The target is A-type ATP synthase subunit F from Methanococcoides burtonii: MELAVVGSSEFVTGFRLAGIKKIYEAKSDELESVVTKVLKDSDVGIFVIHEDDFNKLPEILRDTLSESVDPTVVTLGGTGESSNLREKIKQSVGVDLWK

The starting binder is an antibody Fv: VH: EVQLVESGGGLVQPGGSLRLSCAASGFTFSKHYMNWVRQAPGKGLEWVGEIRRKASGYTTHYAESVKGRFTISRDDSKNSLYLQMNSLKTEDTAVYYCARLVIVLTRTVPLQIYLDPWGQGTTVTVSS VL: DIVMTQTPLSLSVTPGQPASISCKSSQSLSEFQQLLANNWVLQKPGQSPQRLIYEASNRLSGVPDRFSGSGSGTDFTLKISRVEAEDVGVYYCMQLQYPPTFGQGTKLEIK

Numbering runs sequentially along each chain, and binder residues are marked VH or VL. The site is mostly helical, with the target's hydrophobic L39, I60 and L61 lying among acidic E32, E59, D63, E67 and D70 and basic K37 and K40. All structures and changes in binding are computed, not measured, and reflect how a structure prediction model rates each variant's interface.

## Trial 1: Polar contacts

What happens when the starting design takes VH S56N, VH R107K and VL Q33R?

It ranks worse, so the start is retained. VH N56 adds a hydrogen bond to target D63, VH K107 keeps the salt bridge to target D70, and VL R33 forms one with target E32. However, VL E31 loses its salt bridge to target K40, while VH Y33 and VL F32 stop packing against target I60 and E32, respectively. These losses may outweigh the gains.

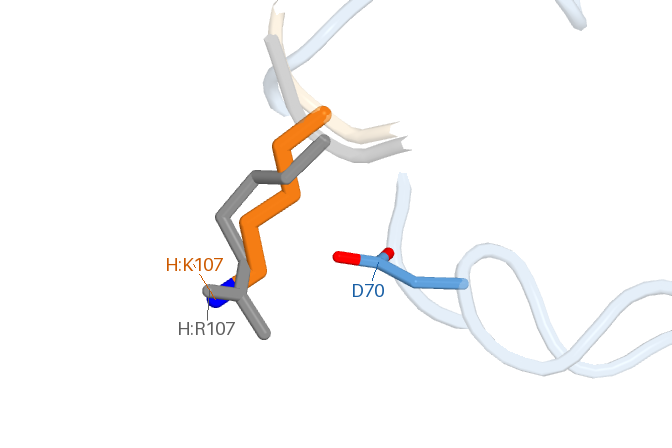
VH R107K is shown near target D70, with the old side chain gray, the new one orange and the target blue. In every panel, a dashed line is a polar contact in that particular model; only those that persist from model to model count as bonds in the text.

## Trial 2: Serine and tyrosine

How does the start fare with VH R53S and VL Q33Y?

Predicted binding is weaker, and neither edit is kept. VH R53 forms salt bridges with target D63 and E67, which serine cannot do, whereas VL Q33 only grazes target E32. The lost charge is a plausible cause, but the variant cannot be placed reliably enough to check.

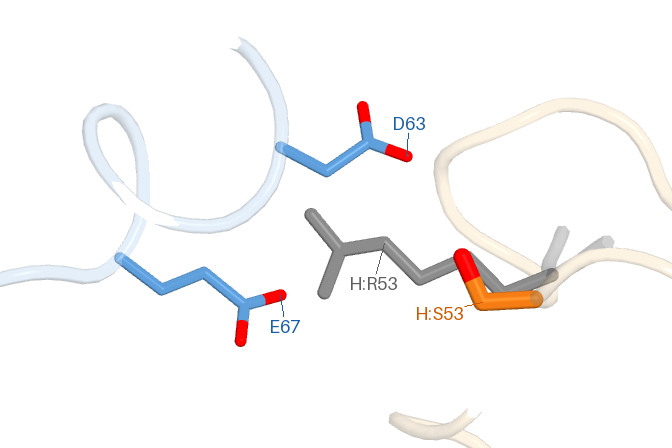
VH R53S is shown with target D63 and E67.

## Trial 3: Asparagine and phenylalanine

What does pairing VH S56N with VH L111F do?

The variant is predicted to bind more tightly and becomes the best design so far. VH N56 keeps serine's hydrogen bond to target E59, packs against that residue and also bonds to target D63. VH F111 settles against target L39, L61 and T64, which leucine hardly reaches. Either the longer polar side chain or the fuller cover of a largely nonpolar patch could be responsible.

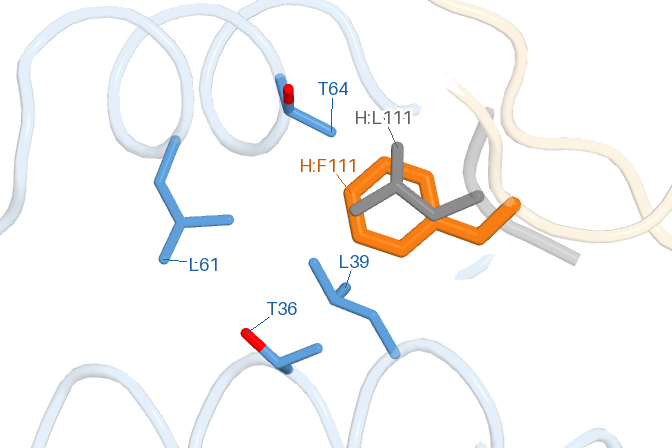
VH L111F is shown with target T36, L39, L61 and T64.

## Trial 4: VL position 31

What follows from VL E31Y alone?

The design ranks far worse, and glutamate stays. VL E31 lies against target S33, T36 and K37 and pairs with the positive charge of target K40. With tyrosine, the model finds no dependable binding arrangement. The position probably needs the negative charge, lacks room for a ring, or both.

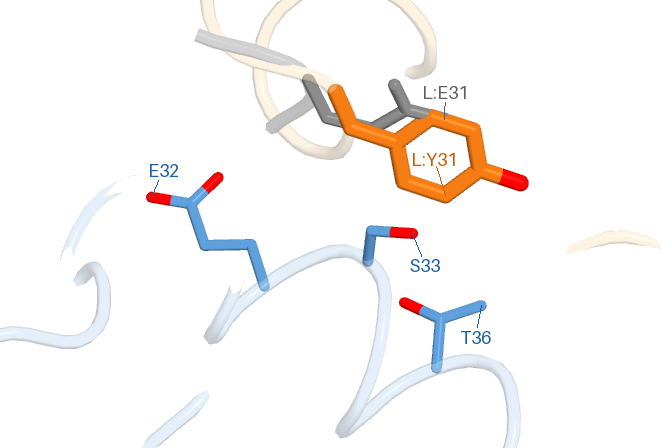
VL E31Y is shown with target E32, S33 and T36, the old binder overlaid on the new pose.

## Trial 5: Redistributing charge

How do VH L105K, VL E31N and VL F32E act together?

Predicted binding is much weaker, and the edits are dropped. In the best design so far, VH L105 touches target L39 and T64, VL E31 pairs with target K40, and VL F32 covers target E32, T36, P58, I60 and L61. The new placement is uncertain. Removing the salt bridge and putting charges against nonpolar surface could each be costly.

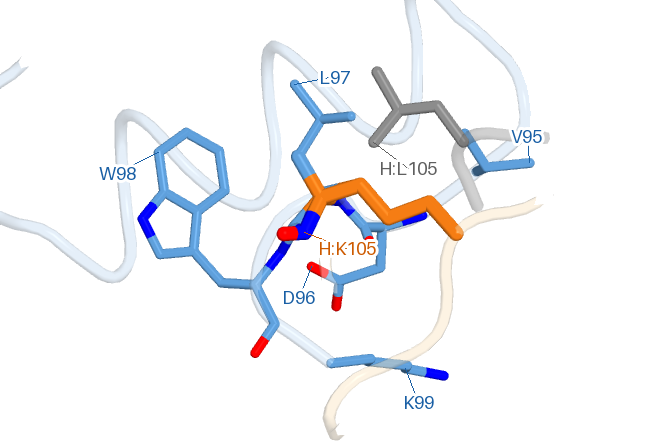
VH L105K is shown with target V95 through K99, the old binder overlaid on the new pose.

## Trial 6: VH position 107

What does VH R107K do by itself?

It ranks about the same, so arginine remains. Lysine preserves the packing and salt bridge with target D70 and adds hydrogen bonds to the backbone of target S42 and V44, while VL E31 slips off target S33. Either positive side chain appears to suit this acidic spot.

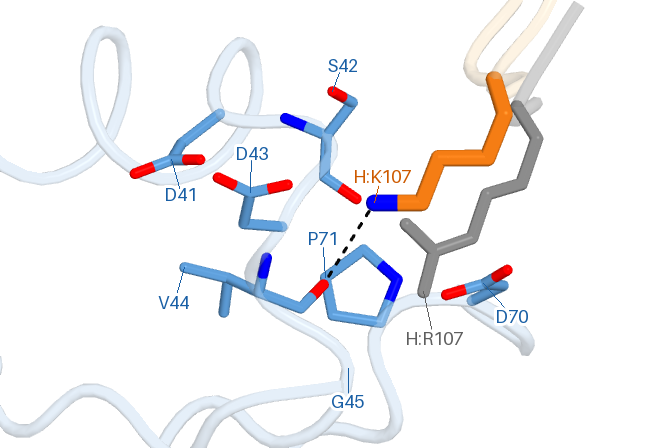
VH R107K is shown with target D41 through G45, D70 and P71.

## Trial 7: CDR-H3 and CDR-L1

What if VH R107K comes with VH L105N and VL F32W?

Predicted binding is essentially unchanged, and nothing is carried forward. VH N105 retains contact with target T64 but not L39. VH K107 gives up the salt bridge to target D70 and bonds to the backbone of target D41 and V44. VL W32 covers much the same surface as phenylalanine and hydrogen-bonds to target E32, as VL S30 ceases to. Gains and losses may cancel.

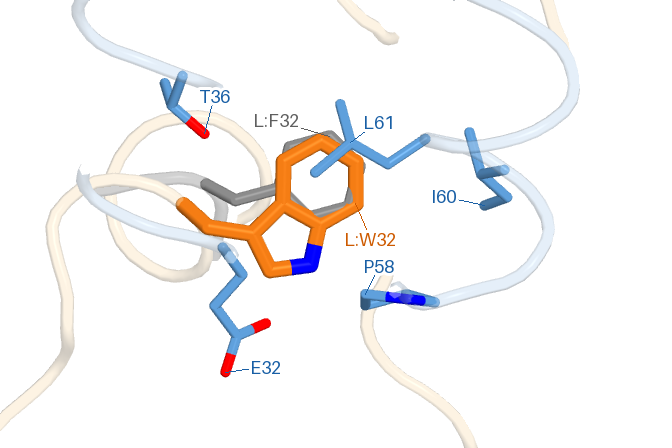
VL F32W is shown with target E32, T36, P58, I60 and L61.

## Trial 8: VH position 33

How does exchanging one ring for another, VH Y33H, turn out?

The variant is predicted to bind far more weakly, so tyrosine stays. VH Y33 rests against target I60 and D63 and hydrogen-bonds to the latter. Histidine is shorter and more polar, and may be unable to do both jobs, though the modelled complex is too uncertain to confirm this.

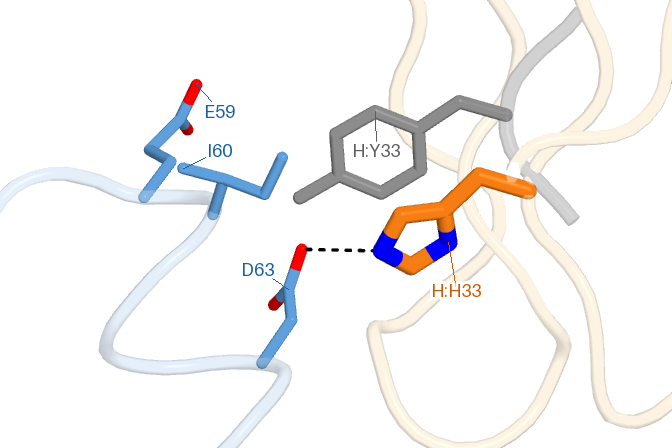
VH Y33H is shown with target E59, I60 and D63.

## Trial 9: CDR-H2 and CDR-L2

Where do VH R52S and VL A56K leave the design?

It ranks about level, and the edits are not adopted. VH S52 loses arginine's salt bridge to target E59, and VH N56 shifts from that residue toward target D63. A new hydrogen bond from VH T59 to target E59 may compensate. VL position 56 has no lasting contact with the target in either form.

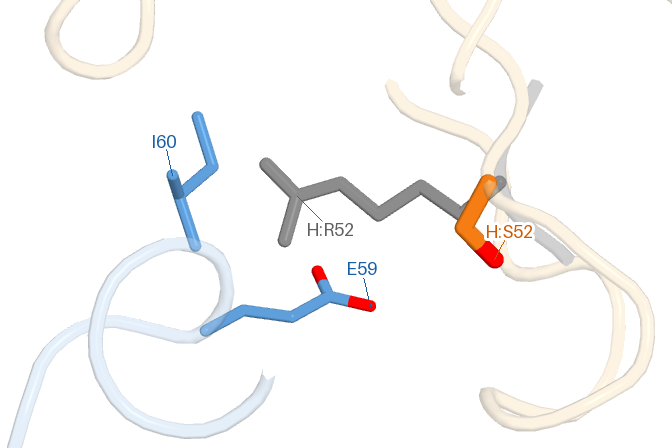
VH R52S is shown with target E59 and I60.

## Trial 10: Edits across loops

What is the effect of VH R53Y, VH F111I and VL L35Q?

The combination ranks worse and is set aside. VH Y53 replaces the salt bridges to target D63 and E67 with a backbone hydrogen bond and packing, although VH K31 now pairs with target E67. VH I111 merely brushes target T64, leaving the L39 and L61 surface that phenylalanine covers. VL Q35 loses only a marginal contact with target K40, so the VH edits seem the likelier causes.

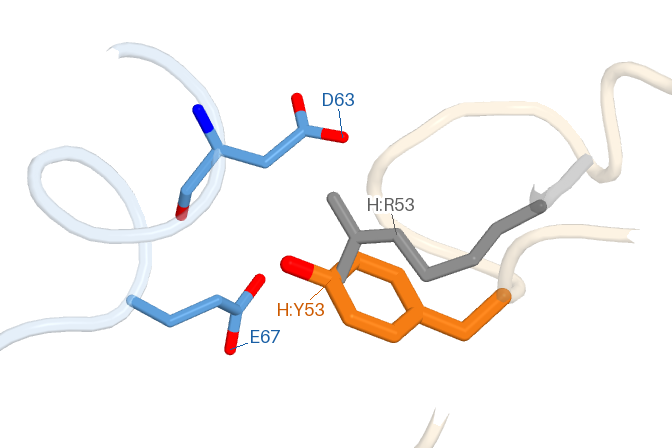
VH R53Y is shown with target D63 and E67.

## Trial 11: Redistributing rings

How does the design respond to VH R53F, VH L105Y and VL F32L?

It is predicted to bind much more weakly, and none of the edits is kept. There is no trustworthy placement from which to read new contacts. VH F53 cannot form salt bridges with target D63 and E67, VH Y105 may crowd target L39 and T64, and VL L32 offers less surface to target P58, I60 and L61. Any of these could contribute.

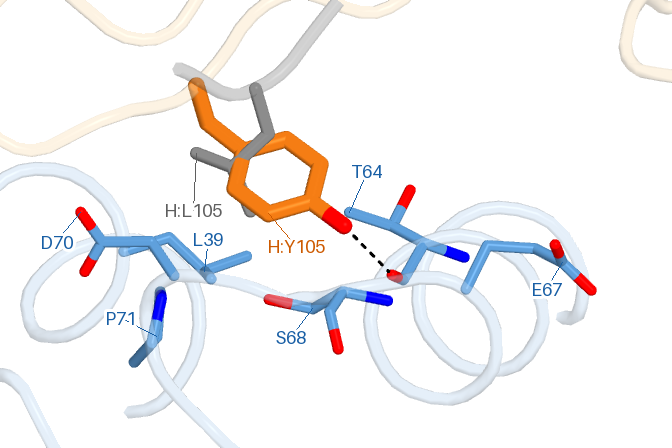
VH L105Y is shown with target L39, T64, E67, S68, D70 and P71.

## Trial 12: Threonine, asparagine and arginine

What comes of VH I103T, VL S30N and VL N38R?

Predicted binding is stronger, making this the best design so far. VL N30 keeps the hydrogen bond to target E32 and adds packing against target E32 and S33, while its neighbor VL E31 gains a backbone hydrogen bond to S33. VH T103 touches target T64 as isoleucine does. Elsewhere, VH F111 reaches target T36 and VH I113 reaches target I60. VL R38 brings a like charge near target K40, which would ordinarily be unfavorable. A closer overall fit may explain the gain, but no edit is isolated.

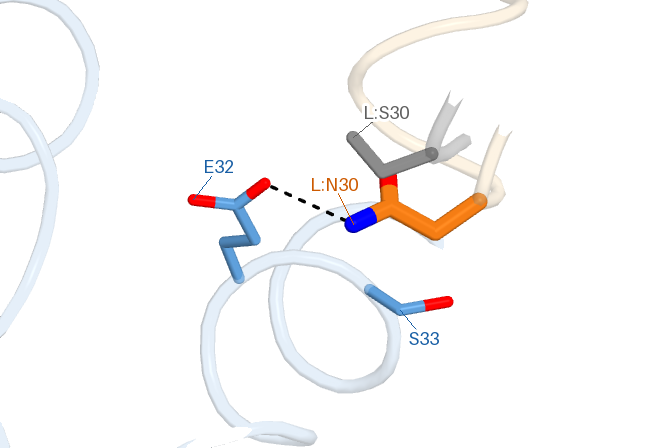
VL S30N is shown with target E32 and S33.

## Trial 13: Side-chain size

What results from combining VH F111L with VL F32W?

The ranking hardly moves, and both phenylalanines stay. VH L111 only skims target L39, L61 and T64, while VL W32 keeps phenylalanine's contacts with target E32, P58, I60 and L61. The larger tryptophan may offset the lost packing, or the ring at VH 111 may matter less than its contacts suggest.

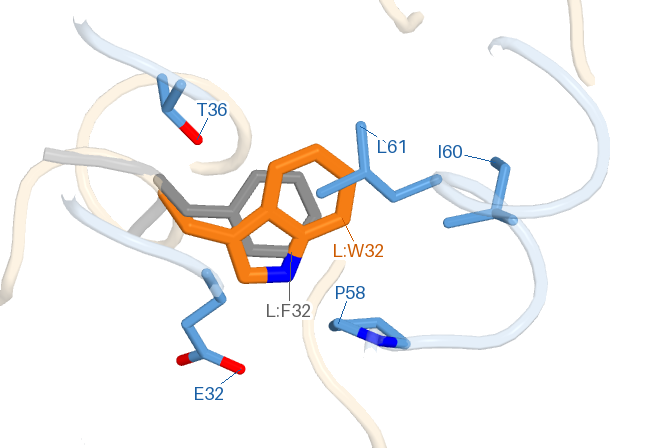
VL F32W is shown against target E32, T36, P58, I60 and L61.

## Trial 14: VL position 97

How does VL Q97G, in CDR-L3, affect the design?

It ranks slightly better and is carried forward. Neither glutamine nor glycine makes a persistent contact with the target, and VL L35 loses its packing against target T36. The contacts do not explain this small gain.

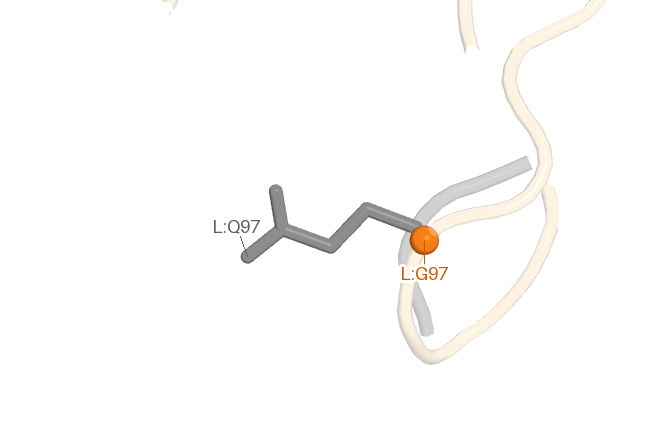
VL Q97G is shown with no target residue near enough to draw.

## What this target wants

The best design overall comes from trial 14 and ranks far better than the start, with a confidently predicted interface. It carries VH S56N, I103T and L111F, and VL S30N, N38R and Q97G: VH: EVQLVESGGGLVQPGGSLRLSCAASGFTFSKHYMNWVRQAPGKGLEWVGEIRRKANGYTTHYAESVKGRFTISRDDSKNSLYLQMNSLKTEDTAVYYCARLVTVLTRTVPFQIYLDPWGQGTTVTVSS VL: DIVMTQTPLSLSVTPGQPASISCKSSQSLNEFQQLLARNWVLQKPGQSPQRLIYEASNRLSGVPDRFSGSGSGTDFTLKISRVEAEDVGVYYCMQLGYPPTFGQGTKLEIK

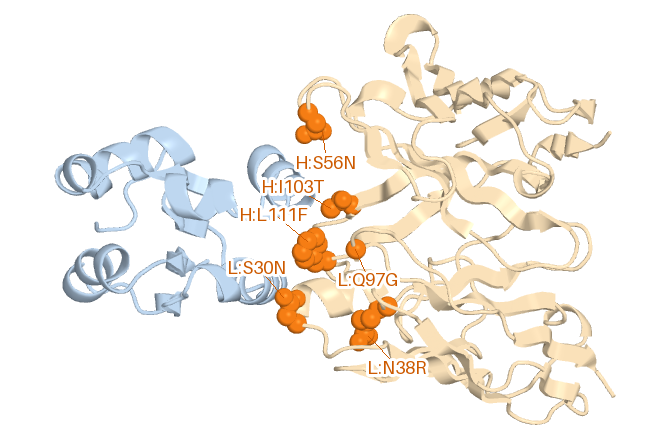
The whole final complex is shown with the target pale blue, the binder pale orange and side chains that differ from the start as orange spheres.

The predictions most clearly favor tyrosine at VH 33, against target I60 and D63, and glutamate at VL 31, beside target K40. Histidine at the former or tyrosine at the latter is enough to weaken predicted binding greatly. At VH 107, either arginine or lysine suits target D70.

Combined edits give less direct support for arginine at VH 53, facing target D63 and E67, and an aromatic ring at VL 32, over target P58, I60 and L61. The better-ranked designs also have asparagines at VH 56 and VL 30, bonding to the target's acidic residues, and phenylalanine at VH 111, although leucine there is tolerated alongside VL W32. The salt bridge from VH R52 appears replaceable.

The predictions thus favor nonpolar cover of the target's hydrophobic patch, with matching charges and hydrogen bonds around it. They argue against removing the charge at VL 31 or VH 53 and, more tentatively, against introducing one at VL 32 or VH 105.